The target is a ribosomal protein/NADH dehydrogenase domain-containing protein from Endogonaceae, or possibly one domain of it.

Target sequence: MSKTALLERLTTGLGATKINPSVRKVSLVYSFKGKHNCMGAKHFRRRNLPRLRYANPSVEFIVTKSQVETIVPTLTIEFADETKKVFEVPRMRSEAICRQLLEVAAAESM

Starting antibody Fv, with heavy (HC) and light (LC) chains each numbered sequentially: VH: QVQLQQSGADLVRPGASVKLSCTASGFTFTRRGTHWVKQRPEQGLEWIGRIGPKNGKTKYAPKFQDKATLTADTSSNTAYLQLSSLTSEDTAVYYCGRGMHIDSWGQGTTLTVSS VL: DIVMTQSQKLMSTSVGDRVSITCKASQIIRVSVAWYQQKPGQSPKPLIYLVIIRFTGVPDRFTGSGSGTDFTLTINNVQSDDLADYFCLQDNNLPYTFGAGTKLELK

Co-folded model of the target and the binder:
Amino acid sequence: MSKTALLERLTTGLGATKINPSVRKVSLVYSFKGKHNCMGAKHFRRRNLPRLRYANPSVEFIVTKSQVETIVPTLTIEFADETKKVFEVPRMRSEAICRQLLEVAAAESM
Amino acid sequence: QVQLQQSGADLVRPGASVKLSCTASGFTFTRRGTHWVKQRPEQGLEWIGRIGPKNGKTKYAPKFQDKATLTADTSSNTAYLQLSSLTSEDTAVYYCGRGMHIDSWGQGTTLTVSS
Amino acid sequence: DIVMTQSQKLMSTSVGDRVSITCKASQIIRVSVAWYQQKPGQSPKPLIYLVIIRFTGVPDRFTGSGSGTDFTLTINNVQSDDLADYFCLQDNNLPYTFGAGTKLELK
Repeated sequence: MSKTALLERLTTGLGATKINPSVRKVSLVYSFKGKHNCMGAKHFRRRNLPRLRYANPSVEFIVTKSQVETIVPTLTIEFADETKKVFEVPRMRSEAICRQLLEVAAAESM
Repeated sequence: QVQLQQSGADLVRPGASVKLSCTASGFTFTRRGTHWVKQRPEQGLEWIGRIGPKNGKTKYAPKFQDKATLTADTSSNTAYLQLSSLTSEDTAVYYCGRGMHIDSWGQGTTLTVSS
Repeated sequence: DIVMTQSQKLMSTSVGDRVSITCKASQIIRVSVAWYQQKPGQSPKPLIYLVIIRFTGVPDRFTGSGSGTDFTLTINNVQSDDLADYFCLQDNNLPYTFGAGTKLELK
């Protein structure tokens, strides 16, 4: 893959946007054993998350996957003020997961 | 290296006040909250409260709302726990910790309240 | 307040064993559970947060699991260095609350 083609994939599409600088950390947990419950979370990690990482280098993005447990796939957004928002995302499409993150973490215009 | 260095052991009389300190290094103090935890052998670990990193906003466990006051000095990277109207129930080890998941702990300060 | 119950106060094990330490919340909570290790005379050491995420430097023989009200810390291939007290913490609701701890010792 050329350098130019990679940059285009990272800078276009859902998730290629700056989020609120008050967001310190975004954590995604899910299970390889989760099948239908975790399919959207897997696609979000593969499709949307790389764009978010590229657009928001000051934000920590953590993904952790379990092979043996029934953990509910969950997106956690931690803010600089020591508050957080937690979303259980079983059976959600990757686009819906990303839109929920963007809704909560929208960058404010002046 | 992330460190939280706490003030040394203290022996105080009932009815007094004390101010315990926690000095941060190895990270940007103004970007992480400071949490305080009390430990006693019979009562285990109890979360006292937290102070926000930049604006100094505080949250307290209800049990400690009239006992503890959390402050911070960003120029010295130091958080403080003030305990008032001390009784024997305040004899404990007090820890400071970094962030909502308490991903780093100070070494603890032993407070003894004795007549 | 949410009560975190560690029903096993003391567990005996041998080096090389697999041990599971449980923690039960008094109400359904999401993945806002952390685990800590504490040895006598030391401050707690962070192990796991958000049920399954290991803190930096924690060996992968420490794993977490659970959902709803029931959460578990599993230690695979127990080492002598793992003999300590283990505490859960919930950070779903204020005030944050800890379990009373489980002491792990050698048989």

However plausible, the structures and binding effects described here were computed, not measured.

## Trial 1: HC G33S

HC G33, in CDR-H1, hydrogen-bonded to target E82 through its backbone. The predicted effect of G33S on binding was unfavorable, and the starting design remained the baseline. Serine lay against E82 and bonded to it, but the backbone bond disappeared, as did those from HC H35 and R50. Trading away the backbone bond may have been the problem.

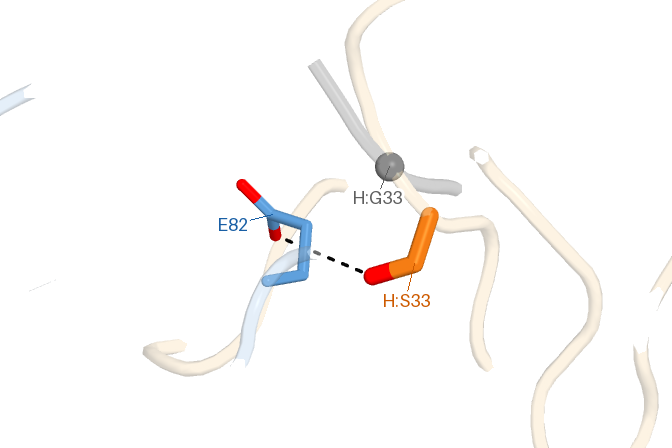
HC G33S beside target E82, with the old residue gray, the new side chain orange and the target blue. These views use one predicted model apiece and draw its polar contacts as dashes; some don't hold up in repeat predictions, and the text doesn't count them.

## Trial 2: LC V51A

LC V51, in CDR-L2, rested against I71 in a target loop. V51A was classed as affinity-enhancing in the prediction and became the baseline. Alanine made no lasting contact. LC S67 gained a hydrogen bond to target E88, while nearby contacts with target V29 and T64 thinned, so the contacts do not readily explain the gain.

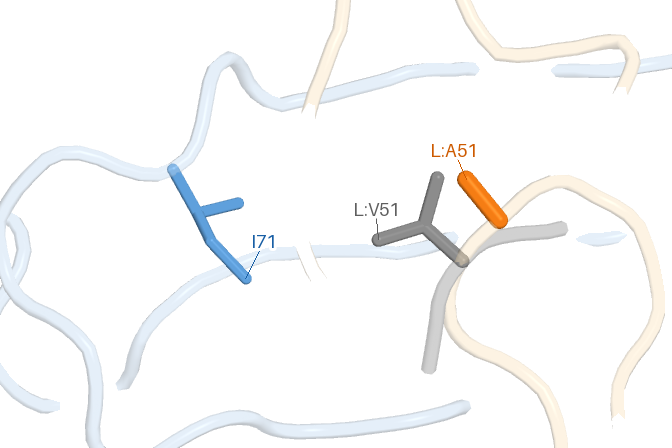
LC V51A with target I71.

## Trial 3: HC R50N and LC R30A

HC R50 lay against target E82 and hydrogen-bonded to its backbone, while LC R30, in CDR-L1, lay across target V86 and E88. The modelled outcome was a loss of engagement, and the pair was dropped. Asparagine held no steady contact, and alanine only grazed V86. Both were probably too short to cover what the arginines had, though their shares cannot be separated.

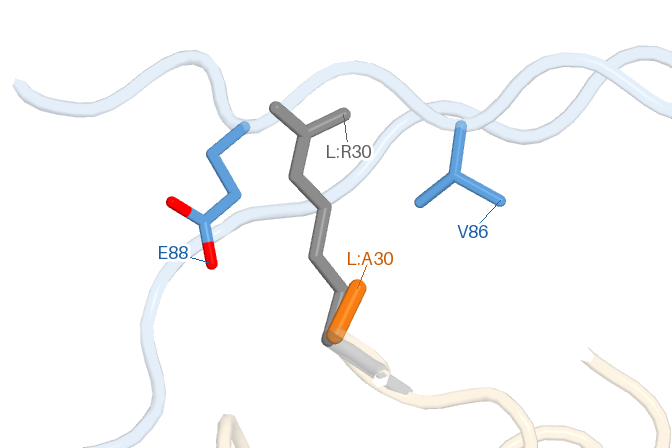
LC R30A with target V86 and E88.

## Trial 4: HC M100L and LC V31I

HC M100, in CDR-H3, sat against target E78, E82, T83 and K84, with a backbone hydrogen bond to E82. LC V31 merely brushed target T74, T76 and V86. With both replacements, the antibody was predicted to bind more tightly, and it became the baseline.

Leucine kept methionine's contacts except T83, and the longer isoleucine settled against target V29 and T74. At E82, a salt bridge from HC R32 appeared as hydrogen bonds from HC H35 and R50 vanished. Better hydrophobic fit is a plausible reason, but neither replacement was tested alone.

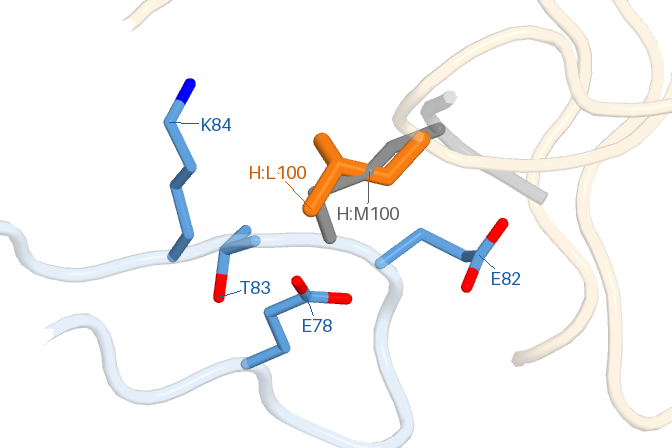
HC M100L with target E78, E82, T83 and K84.

## Trial 5: LC S32T and Y49M

LC S32 hydrogen-bonded to target K84, and framework residue LC Y49 both leaned on and hydrogen-bonded to target K25. Predicted binding fell sharply, and the baseline stood. Both new residues made only glancing contact, and HC L100 also came away from K84. Methionine lacks tyrosine's hydroxyl, and threonine's extra methyl may have turned its own hydroxyl aside, loosening the hold on both lysines.

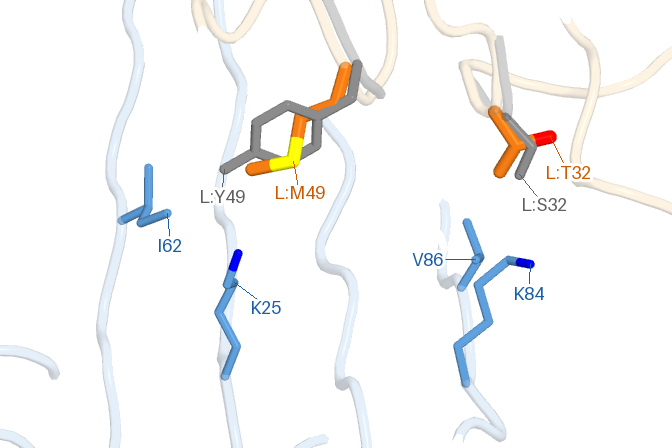
LC Y49M and S32T with target K25, I62, K84 and V86.

## Trial 6: HC R32S and LC I53K

HC R32 formed a salt bridge with target E82, although it lay near the like charge of target R24. LC I53 covered V29, I62 and T64 on the target's strands. The computed effect was strongly unfavorable, and neither replacement was kept. Serine scarcely reached E82, lysine retained only T64, and LC Y49 and L50 lost target K25 and T76. A charge probably suited this largely hydrophobic patch poorly, though the serine may have contributed.

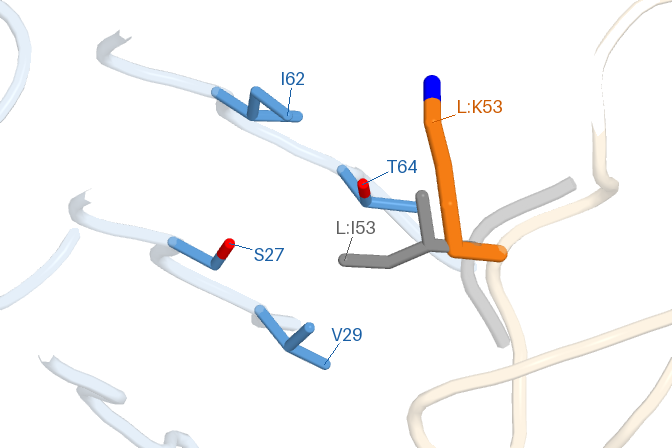
LC I53K with target S27, V29, I62 and T64.

## Trial 7: HC L100S and LC Y49D

HC L100 nestled among target E78, E82 and K84, and LC Y49 held target K25. The pair was predicted to be strongly affinity-reducing and was discarded. The complex could not be modelled with confidence, so there were no new contacts to interpret. Aspartate might seem a natural partner for lysine, but both replacements removed substantial nonpolar surface, which may have mattered more.

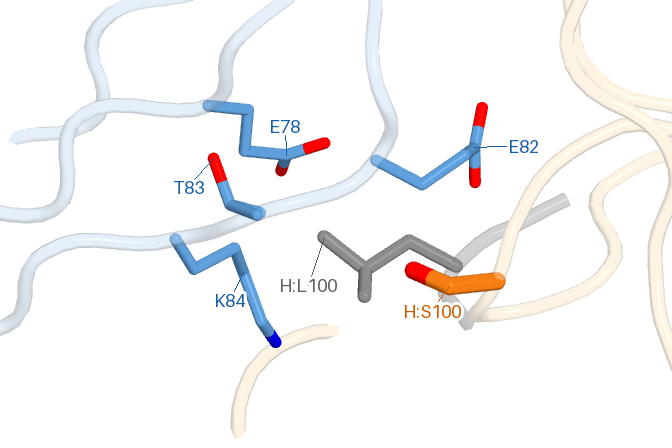
HC L100S with target E78, E82, T83 and K84.

## Trial 8: HC G99L and LC N92L

HC G99, in CDR-H3, only skimmed target E82, as LC N92, in CDR-L3, did target K84. The predicted result was a large loss of engagement, leaving the baseline unchanged. Neither leucine found close packing, and HC R32 and P53 lost their hold on E82, although HC R50 regained its own. Bulk in place of glycine may have distorted CDR-H3, but the LC replacement could also have been responsible.

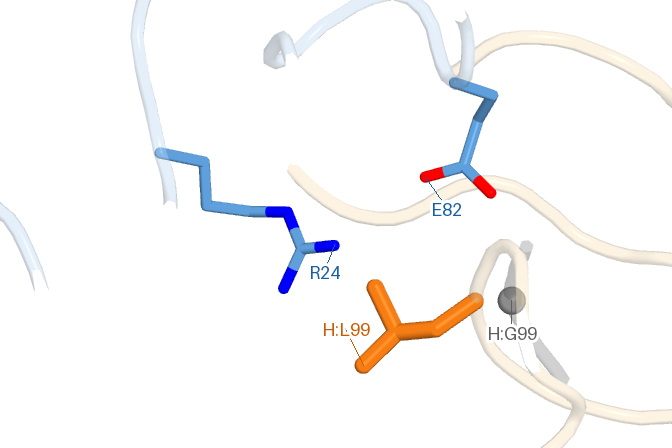
HC G99L with target R24 and E82.

## Trial 9: HC G33N and LC I52L

HC G33 still made its backbone hydrogen bond to target E82, and LC I52 lay against target V29 and T64. The variant was expected to bind more tightly and became the baseline.

Unlike the earlier serine, asparagine preserved the backbone bond while settling against E82, and HC R32 also closed in on that glutamate. Leucine kept V29 and exchanged T64 for the more hydrophobic target I71. Either change might have outweighed the packing lost by HC P53 and LC Y49 and I53.

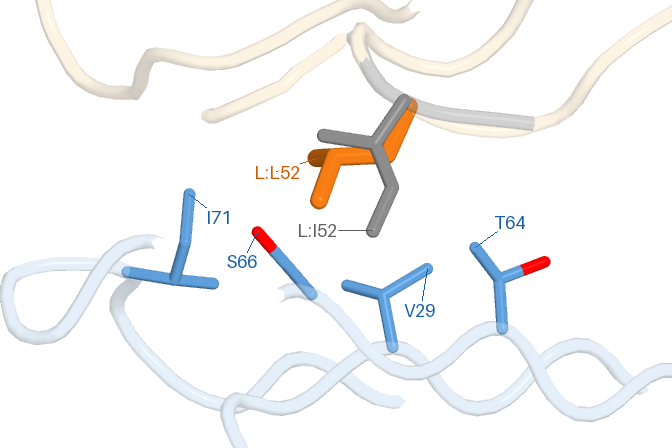
LC I52L with target V29, T64, S66 and I71.

## Trial 10: HC R31K

HC R31, in CDR-H1, made only fleeting contact with target R24, A80 and E82. Predicted binding for R31K was essentially flat, and the baseline was retained. Lysine brushed the same residues, as one might expect when the charge is conserved at the edge of an interface.

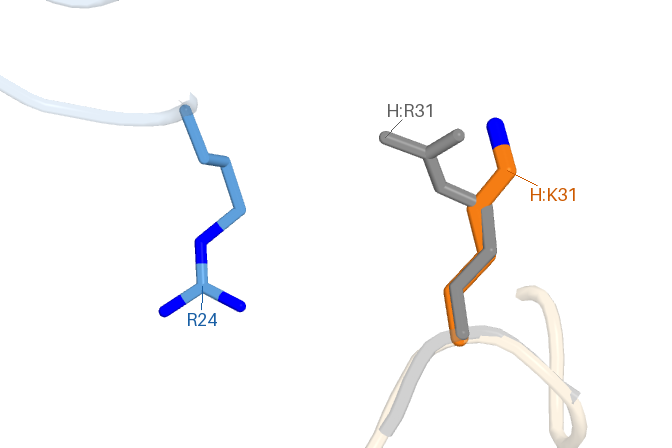
HC R31K with target R24.

## Trial 11: LC I53G

LC I53 now rested on target V29 and I62. The modelled effect of I53G was unfavorable, so isoleucine stayed. Glycine lost both contacts and only grazed target T64. With no other contacts changing, this suggested that covering the hydrophobic patch mattered in itself, consistent with the earlier lysine variant.

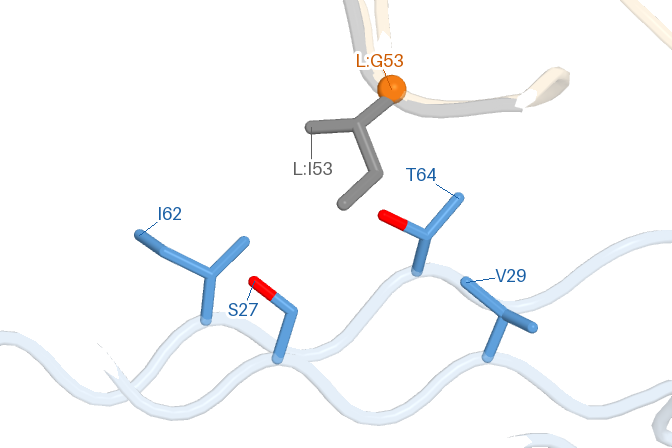
LC I53G with target S27, V29, I62 and T64.

## Trial 12: HC L100N and LC I31Y

HC L100 lay against target E78 and K84, its backbone bonded to E82, and LC I31 touched target T74. The prediction classed the pair as strongly affinity-reducing, and it was set aside. No reliable arrangement of the complex emerged. As in trial 7, HC position 100 had become polar, hinting at a need for hydrophobic bulk there, but tyrosine may also have been too large for its site.

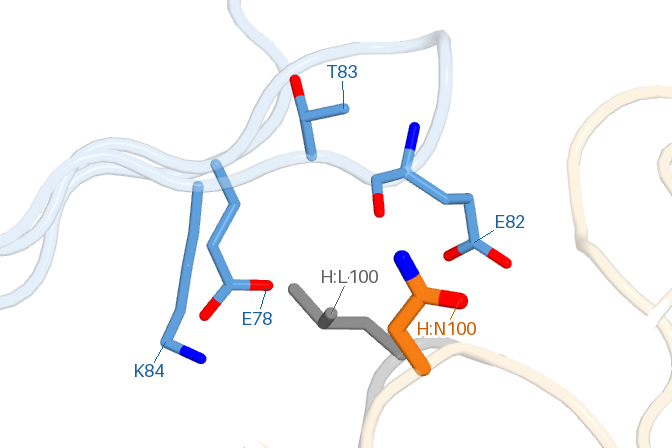
HC L100N, laid onto the baseline's pose, with target E78, E82, T83 and K84.

## Trial 13: LC Y49R

LC Y49 hydrogen-bonded to target K25. The computed outcome of Y49R was weaker engagement, and tyrosine was kept. Arginine lost the bond and put a positive charge beside the lysine. Repulsion probably contributed, but variants carrying methionine or aspartate here had also fared poorly, so losing the tyrosine itself may be the common cause.

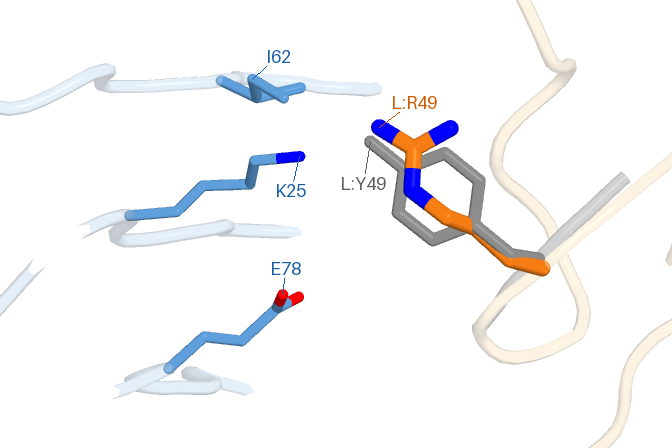
LC Y49R with target K25, I62 and E78.

## Trial 14: LC L52A and I53A

LC L52 and I53 together covered target V29, I62 and I71. The double alanine variant was predicted to bind more loosely and was not carried forward. The methyl groups made only light contact around target V29 and T64, probably leaving the hydrophobic patch exposed. Elsewhere, LC Y49 regained its packing against target K25, while HC H101 lost its packing against target E78.

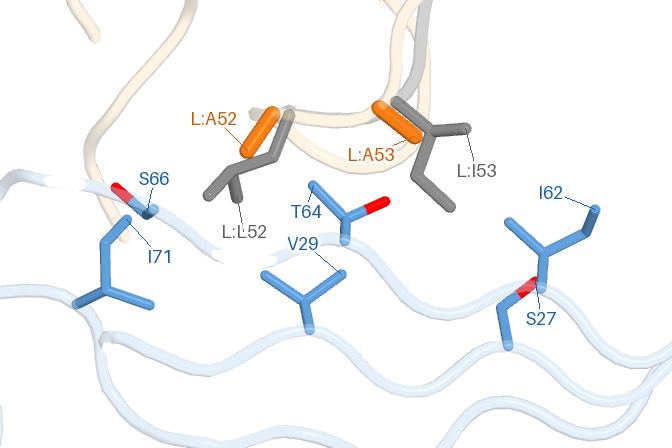
LC L52A and I53A with target S27, V29, I62, T64, S66 and I71.

## Trial 15: HC T34M

HC T34, in CDR-H1, had no persistent contact with the target. Computed binding for T34M stayed about level, and the baseline did not change. Methionine made no steady contact either, so this position apparently lay outside the binding surface.

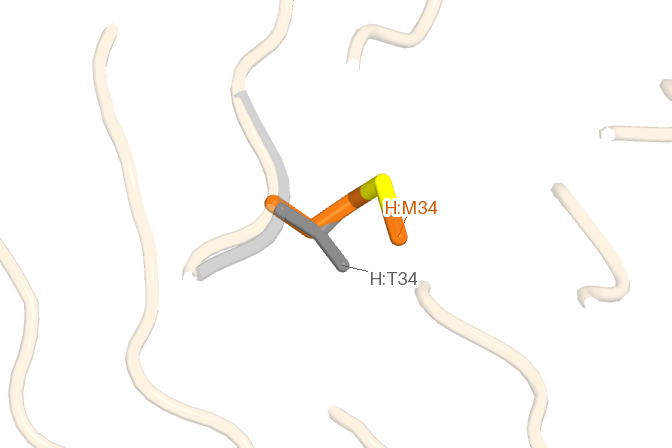
HC T34M, with no target residue close enough to be drawn.

## Trial 16: HC R32K

HC R32 lay against target E82 and formed a salt bridge with it, still close to target R24. The predicted effect of R32K was about neutral, and arginine remained. Lysine only brushed E82, giving up the bridge but also the close approach to R24. These effects may have cancelled, or the bridge may have been worth little.

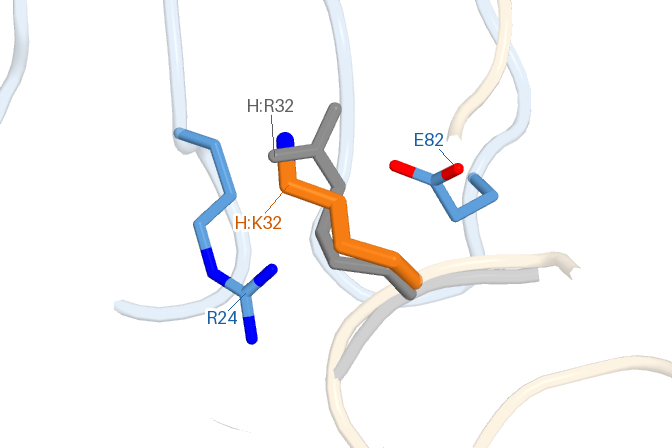
HC R32K with target R24 and E82.

## Trial 17: LC L52Q and N92Q

LC L52 sat against target V29 and I71, while LC N92 lightly touched target K84. The pair was classed as affinity-reducing in the model and was dropped. Q52 kept leucine's contacts and added a hydrogen bond to target S66, Q92 remained peripheral, and LC S67 lost target V72. Burying an amide against hydrophobic residues may have cost more than the new bond returned, though Q92 cannot be excluded.

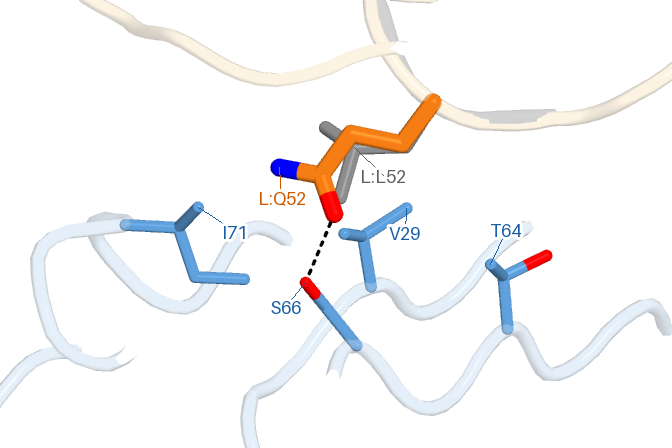
LC L52Q with target V29, T64, S66 and I71.

## What the target asks of a binder

The best design came from trial 9 and carried HC G33N and M100L with LC V31I, V51A and I52L. Its interface was modelled with confidence, and it was predicted to bind far better than the starting antibody.

Final sequence: VH: QVQLQQSGADLVRPGASVKLSCTASGFTFTRRNTHWVKQRPEQGLEWIGRIGPKNGKTKYAPKFQDKATLTADTSSNTAYLQLSSLTSEDTAVYYCGRGLHIDSWGQGTTLTVSS VL: DIVMTQSQKLMSTSVGDRVSITCKASQIIRISVAWYQQKPGQSPKPLIYLALIRFTGVPDRFTGSGSGTDFTLTINNVQSDDLADYFCLQDNNLPYTFGAGTKLELK

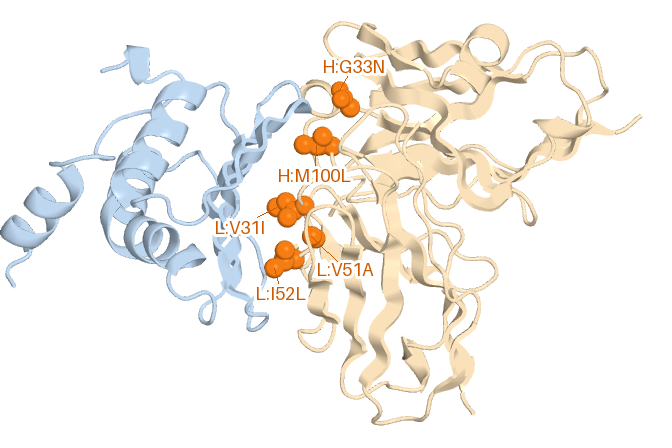
The whole final complex, with the target pale blue, the antibody pale orange and side chains that differ from the start as orange spheres.

The predictions favored aliphatic side chains over target V29, I62, I71 and T74, supplied by LC L52, I53 and I31, with a small alanine at LC 51. Around target E78, E82 and K84, they favored hydrophobic bulk at HC 100 and backbone hydrogen bonds to E82 from HC L100 and N33. HC 31 and 32 accepted either arginine or lysine.

The favored design also met the target's lysines with polar partners: LC Y49 for K25, and LC S32 and D91 for K84. HC H101 bonded to target E78, and LC R30 covered target V86 and E88. Only tyrosine's contribution among these was tested alone.

The predictions argued against shrinking LC 53, a positive charge beside target K25, and serine at HC 33. Less certainly, because the replacements came in pairs, they disfavored polar residues at HC 100 or LC 52 and 53, bulk at HC 99, and shortening HC R50 or LC R30.